# Designing a binder for a GIY-YIG nuclease family protein

The target is a GIY-YIG nuclease family protein from a Chloroflexota bacterium.

Target sequence: MTTRNNSGTYALVIYLPRTQTIRIGALGEHKFSRGYYMYIGSAMNGLAARIARHLVHNRLANRSHNERDQRAVSRWRERKKKMHWHIDYLLEHARVTEVMTHQGTERFECLWAQAALALPKTKVVVPRFGASDCKCATHLIYFGRRPPEEMKDEG

Starting binder sequence: DPPIPGESDDEHGKRIQRNDVARGEVLSVSLIDIPADKLSLEEQPQAIMDFFRANLAKVGIDASKPQ

Co-folded model of the target and the binder:
Amino acid sequence: MTTRNNSGTYALVIYLPRTQTIRIGALGEHKFSRGYYMYIGSAMNGLAARIARHLVHNRLANRSHNERDQRAVSRWRERKKKMHWHIDYLLEHARVTEVMTHQGTERFECLWAQAALALPKTKVVVPRFGASDCKCATHLIYFGRRPPEEMKDEG
Amino acid sequence: DPPIPGESDDEHGKRIQRNDVARGEVLSVSLIDIPADKLSLEEQPQAIMDFFRANLAKVGIDASKPQ
Repeated sequence: MTTRNNSGTYALVIYLPRTQTIRIGALGEHKFSRGYYMYIGSAMNGLAARIARHLVHNRLANRSHNERDQRAVSRWRERKKKMHWHIDYLLEHARVTEVMTHQGTERFECLWAQAALALPKTKVVVPRFGASDCKCATHLIYFGRRPPEEMKDEG
Repeated sequence: DPPIPGESDDEHGKRIQRNDVARGEVLSVSLIDIPADKLSLEEQPQAIMDFFRANLAKVGIDASKPQ
């Protein structure tokens, strides 16, 4: 069988710059600590396009925080009408910092989520985040903040 | 990053990823090369954890030891 090799599994490392309460669609409101998160997802058709969708969504959200950029604010308002995934809600407030990908037909999403949860000092903030087809506790794992190195509050 | 005539969705998505790295919006895009025909599901968790640990280190998160 010839595989188009455009499916796969991905992980996003995401930074939330301040502690805040965020509504995650039907999962309701949850308090998110500032720091680093990892989100695990998969795409059955169009892995690179799926990842790009997250990056574009996140970039539009980030630009909308500049209230002097009325075009960016307006584009984000229209974009919000098309929220699909739990991650869409978090990315309004956070920033994707790293992307990890595996291209292939293997169903690794649950395995990757379990591997992330097995790392030390992790927490589950939103039970069942992104975990509709799996018994994992969550597909969004909190890792905390990096240790301070004489933290410099630049602004 | 509008699509270029003749560009597939896959090519467009990869270009968006490269551009976001080049402009500093994203620190890195890393490919995990899991030899799925060589590793069972029982063998893959440690390899994945090692990769995640290395990637998290890039943002200063030390996930090296269980408590």

Every structure and every outcome here is computed; nothing has been measured at the bench, so treat each effect as a model's prediction.

## Helix 1 and the first strand

Trial 1. What happens when the starting design takes Q17->M on helix 1, L31->T on strand 1 and P66->D near the C-terminal end, all together?

Prediction: the trial ranks better, and this version becomes the best design so far. Q17 hydrogen-bonds to the backbone of target A48 and lies against target I51 and L55. M17 gives up that hydrogen bond and rests on A48 and I51. At position 31, leucine only grazes target T101, while threonine hydrogen-bonds to it. D66 lies just within reach of target K121. A plausible reason is that methionine suits the greasy surface around A48 and I51, but the three substitutions can't be separated.

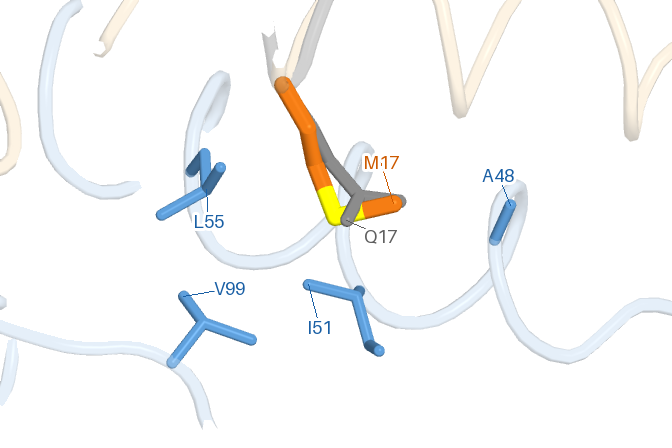
Q17->M beside target residues A48, I51, L55 and V99, with the old side chain in gray, the new one in orange and the target in blue. Dashes in these pictures mark polar contacts in a single prediction; the text counts only contacts that most of the models share.

Trial 2. How does the best design so far respond to K14->V on helix 1 together with F51->Y on helix 2?

Prediction: it ranks worse, so K14 and F51 stay. K14 lies along target A48, and valine, being shorter, hardly reaches it. F51 sits against target M100, a contact that thins out with tyrosine. The hydrogen bond from T31 to target T101 also disappears, although binder V26 and I32 pick up new contacts. Tyrosine's added hydroxyl may be less at home beside a greasy methionine.

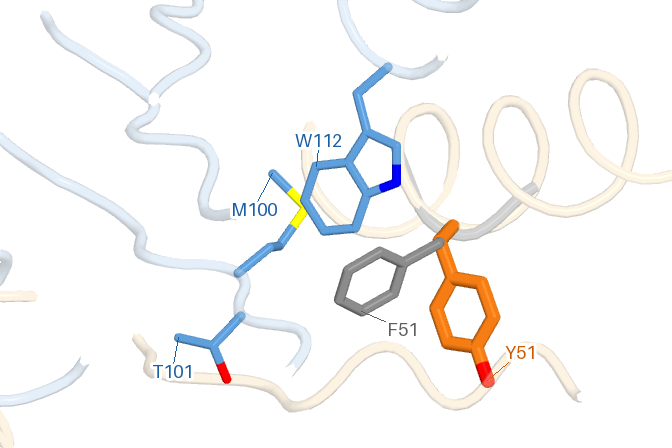
F51->Y beside target residues M100, T101 and W112.

Trial 3. Can helix 1 take D9->S and M17->E while strand 1 takes T31->S?

Prediction: the trial ranks worse, and the best design so far is unchanged. D9 only skims target A49, and so does S9. The larger changes are elsewhere: E17 keeps its contact with target I51 but loses A48, and S31 no longer makes the hydrogen bond that T31 makes to target T101. A charged glutamate is probably a poor match for the nonpolar side chains of A48 and I51.

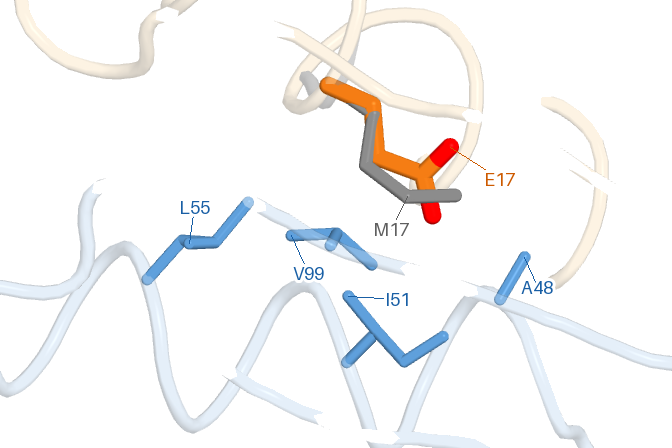
M17->E beside target residues A48, I51, L55 and V99.

## Helix 2 and the loop after it

Trial 4. What do two swaps between greasy side chains do: I48->L in helix 2 and I61->F in the loop that follows?

Prediction: the design ranks worse, and both isoleucines stay. L48 touches the same target residues as I48, namely L111, W112 and A115. F61 keeps target R145 and R146 but trades Y36 for F143 and G144, and binder A63 loses its contact with target L119. The larger phenylalanine may disturb this loop, though the contacts alone don't settle why the design drops.

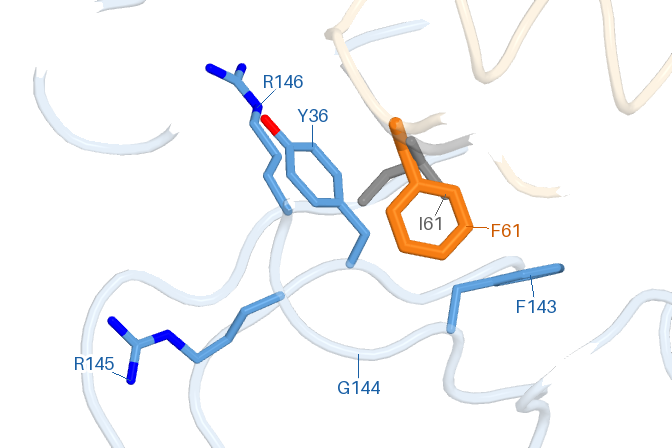
I61->F beside target residues Y36, F143, G144, R145 and R146.

## The N-terminal loop and helix 1

Trial 5. What changes with P5->E in the N-terminal loop and K14->N on helix 1?

Prediction: almost nothing; the trial ranks level with the best design so far, which is kept. Position 5 has no lasting contact with the target in either version. N14 is shorter than K14 and loses most of its hold on target A48, and binder I61 lets go of target R146. With the ranking level, the contact between K14 and A48 looks like a minor one.

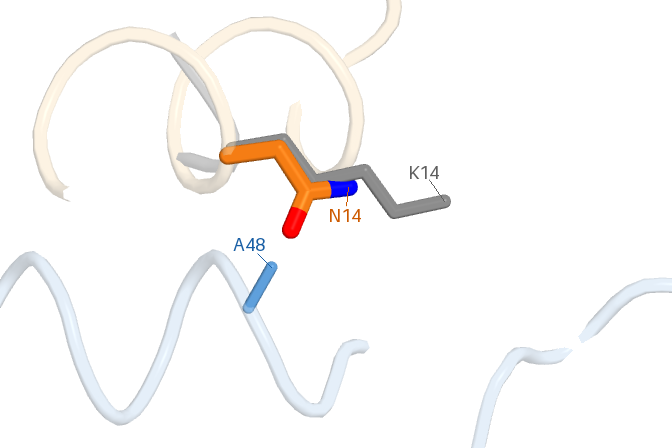
K14->N beside target residue A48.

## The greasy face of helix 2

Trial 6. How does the design fare with E25->K in the loop before strand 1, and F52->L and L56->A on helix 2?

Prediction: it ranks far worse, and all three original residues stay. F52 reaches target M38, M100, W112, A115, A116 and L119; leucine loses M100 and W112. L56 sits against target V13, M38 and F143, and alanine touches none of them. K25, like E25, only skims target R95 and V96. The likeliest reason is lost greasy bulk on helix 2, although the charge reversal at position 25 may contribute.

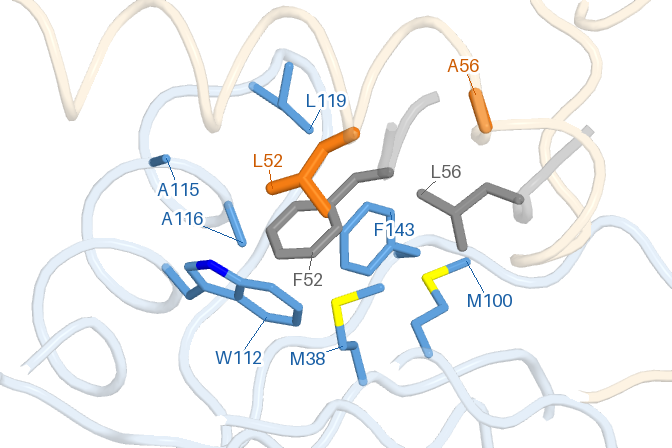
F52->L and L56->A beside target residues M38, M100, W112, A115, A116, L119 and F143.

## Strand 1 and its surroundings

Trial 7. Can the design accept I16->S on helix 1, I32->V on strand 1 and G60->A in the loop after helix 2?

Prediction: the trial ranks far worse, and none of the three is carried forward. I16 rests on target A52 and V56, and serine leaves only a trace of contact with A52. V32 keeps the backbone pairing with target T101 and still meets W112, while A60 loses the light touch G60 has on target R146 and P147. The small, polar serine probably fills the greasy spot at A52 and V56 poorly, but its share of the drop isn't isolated.

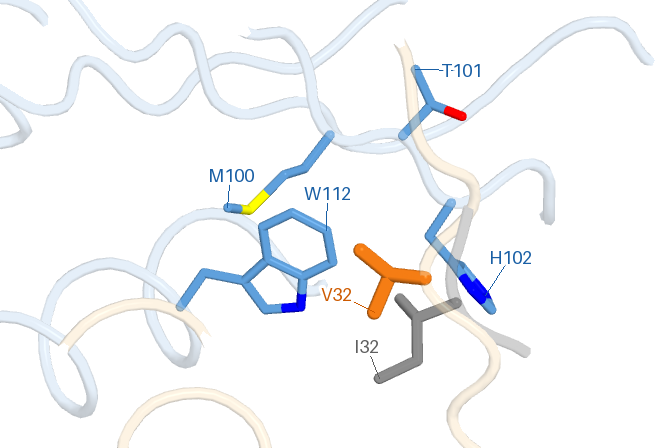
I32->V beside target residues M100, T101, H102 and W112.

Trial 8. What follows from V26->S at the start of the strand region and V59->L near the end of helix 2?

Prediction: the predicted affinity falls sharply, and both valines stay. V59 sits against target Y36 and E98; L59 leaves both and meets V13 instead. S26 still skims the target strand, but it no longer reaches L55, E98 or V99. Nearby, the backbone pairing with target T97 passes from binder L27 to S28. One reading is that the longer leucine doesn't fit where valine does, with the loss of a greasy side chain at position 26 as a possible second cause.

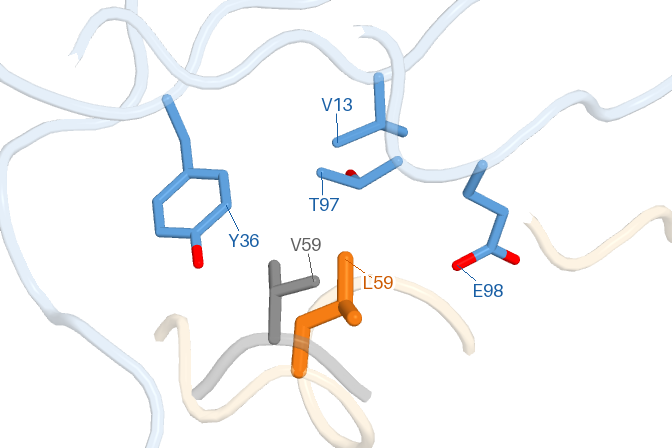
V59->L beside target residues V13, Y36, T97 and E98.

Trial 9. What is the effect of D9->Q on helix 1, S30->Q on strand 1 and K58->E on helix 2?

Prediction: the design ranks far worse, and the best design so far is kept. Q30 holds the same backbone pairing with target V99 and T101 as S30, and position 9 hardly changes. K58, however, lies alongside target E98, and E58 makes no lasting contact. The hydrogen bond from T31 to target T101 is lost too. Putting a negative charge near the negative E98 is a likely cost, though the larger Q30 can't be ruled out.

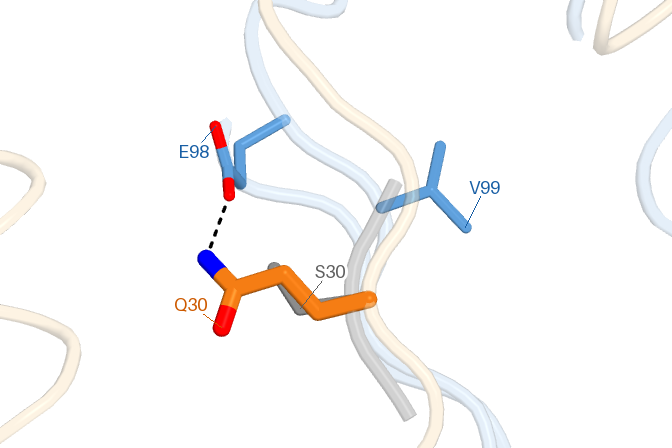
S30->Q beside target residues E98 and V99.

## The outer side of helix 1

Trial 10. Does one more carbon in an acidic side chain matter, with D10->E on helix 1 and D66->E near the C-terminal end?

Prediction: hardly; the trial ranks about even, and the best design so far keeps both aspartates. E10 reaches further than D10, which touches only target N6. It adds contacts with G46, L47 and A48, and hydrogen bonds to the backbone of L47 and A48. Against that, K14 loses target A48, I61 loses R146 and E66 no longer grazes K121. These losses may offset the gains, but the contacts don't prove it.

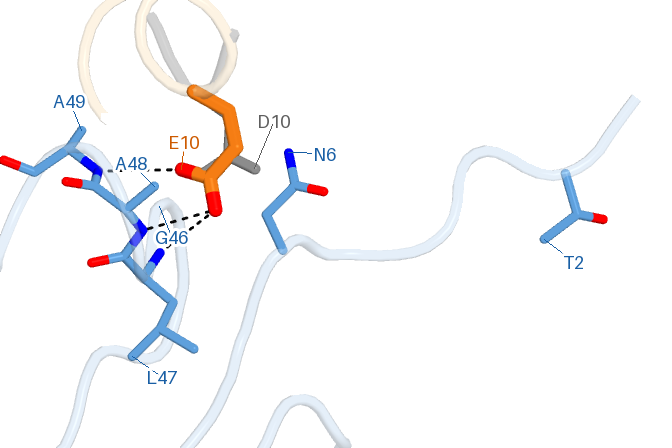
D10->E beside target residues T2, N6, G46, L47, A48 and A49.

Trial 11. What happens with D20->F on helix 1 and P45->Q on helix 2?

Prediction: the trial ranks better, and this version becomes the best design so far. D20 forms a salt bridge with target R59. F20 gives that up and rests on target L55, V56 and the side chain of R59. Q45 keeps P45's contact with target L111 and adds A115. Some contacts from K14 and I16 are lost along the way. The broad aromatic ring probably covers this patch better than a small acid can, but the part played by Q45 remains open.

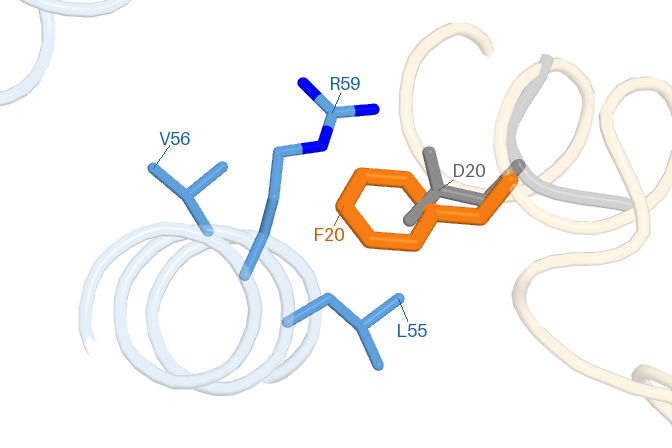
D20->F beside target residues L55, V56 and R59.

## Aromatic positions and their neighbors

Trial 12. What if F20->Y on helix 1 is joined by L27->I at the start of the strand region and A36->Y in the loop before helix 2?

Prediction: the trial ranks worse, and F20, L27 and A36 stay. Y20 keeps target L55 and R59 but loses V56. I27 retains its backbone pairing with target T97 but leaves E98. Y36 gains plenty: contacts with target H102, F108 and L111, and a hydrogen bond to W112. Yet binder I34 loses F108 and W112, so the bulky tyrosine may simply be displacing a neighbor.

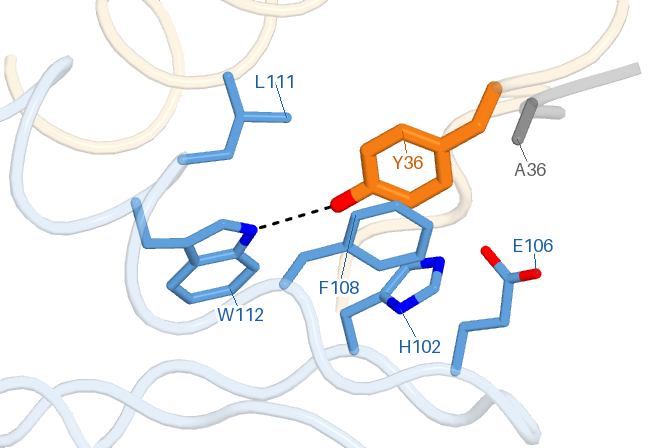
A36->Y beside target residues H102, E106, F108, L111 and W112.

Trial 13. How does the design respond to G13->L and F20->M on helix 1 with F52->Y on helix 2?

Prediction: it ranks far worse, and the best design so far stands. Y52 keeps all of F52's contacts and adds a hydrogen bond to the backbone of target W112, so its contacts don't account for the drop. On helix 1, M20 keeps only target L55, losing V56 and R59. L13 leans on target A48, while I16 loses A52 and M17 loses both A48 and I51. The bulk of leucine in place of glycine may be crowding the helix away from its partners.

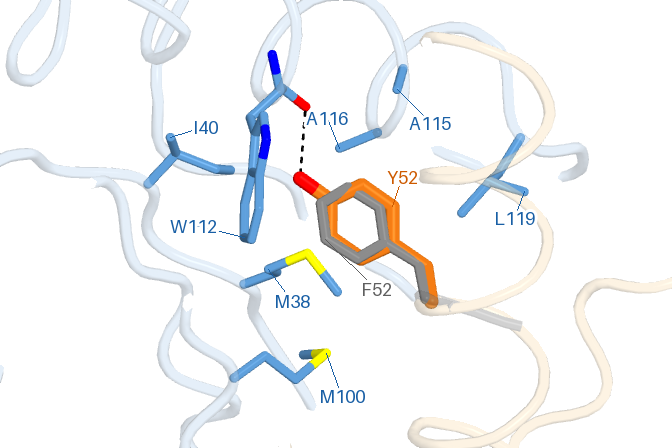
F52->Y beside target residues M38, I40, M100, W112, A115, A116 and L119.

## Helix ends and connecting loops

Trial 14. What do two polar replacements do, L41->K early in helix 2 and G60->Q in the loop after it?

Prediction: the trial ranks worse, and L41 and G60 stay. L41 has no lasting contact with the target, and K41 merely brushes L111. Q60 still skims target R146 but loses P147. Binder S28 gains a hydrogen bond to target E98, while A63 loses L119. These are small shifts, and they don't clearly explain the result.

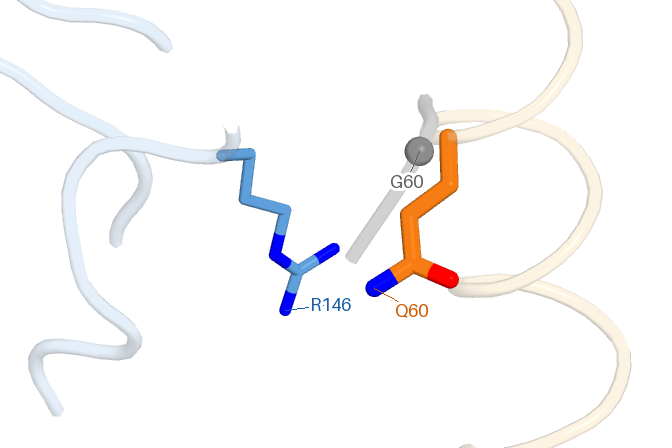
G60->Q beside target residue R146.

Trial 15. Where does the design land with F20->L on helix 1, Q44->I on helix 2 and G60->Y in the following loop?

Prediction: far worse, and the binder settles in a shifted position on the target. The best design so far is kept. L20 retains target L55 but not V56 or R59. I44 gains contacts with target L111, W112 and A115, while I34 loses H102, F108 and W112. The smaller leucine probably covers less of the patch around R59, but the shift makes it hard to assign blame.

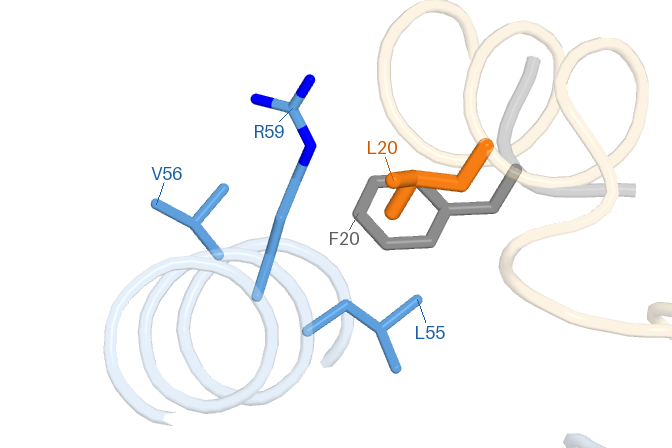
F20->L beside target residues L55, V56 and R59.

Trial 16. Do three conservative substitutions matter: I16->V on helix 1, E25->D before strand 1 and D62->E in the C-terminal loop?

Prediction: the trial ranks much the same, so the best design so far is retained. V16 still rests on target A52. D25 no longer forms the salt bridge that E25 makes with target R59, probably because its side chain is shorter, and E62 loses a faint contact with target K121. The level ranking suggests that none of these details weighs heavily here.

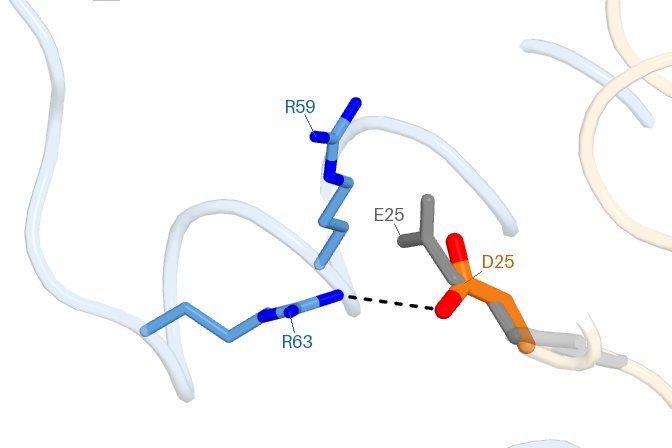
E25->D beside target residues R59 and R63.

## The best design overall

The best design is the one from trial 11. It carries Q17->M, L31->T, P66->D, D20->F and P45->Q, and it ranks far better than the starting design.

Final binder sequence: DPPIPGESDDEHGKRIMRNFVARGEVLSVSTIDIPADKLSLEEQQQAIMDFFRANLAKVGIDASKDQ

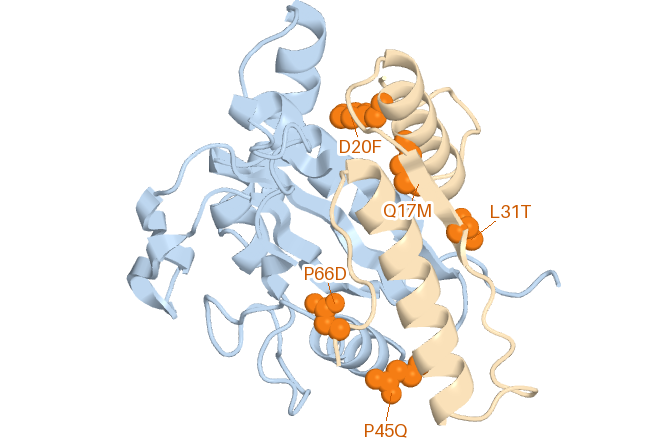
The whole final complex, with the target in pale blue, the binder in pale orange and the side chains that differ from the start as orange spheres.

## What this target wants from a binder

Every trial combines substitutions, so these lessons are what the predictions favor, not isolated effects.

On helix 1, they favor greasy side chains facing target A48, I51, A52 and L55. Methionine suits position 17, and phenylalanine suits position 20, where it also covers V56 and R59. Designs with aspartate, tyrosine, methionine or leucine at position 20 all rank lower. Position 16 seems to accept isoleucine or valine, while serine appears in a far worse design.

On strand 1, the backbone pairing with target T97, V99 and T101 runs through the final design, but keeping it isn't enough. T31 adds a hydrogen bond to T101, and designs with leucine or serine there rank lower.

On helix 2, the predictions favor F51, F52 and L56 against the greasy surface that includes target M38, M100 and W112. V59 fits beside Y36 and E98, and K58 offers a positive charge near E98.

What to avoid, as far as these combinations show, is trimming or adding polarity to the greasy core, placing a negative charge near E98, and replacing G60, since alanine, glutamine and tyrosine there all appear in lower-ranked designs. New contacts are no guarantee either: Y36 and E10 both gain them without a better ranking.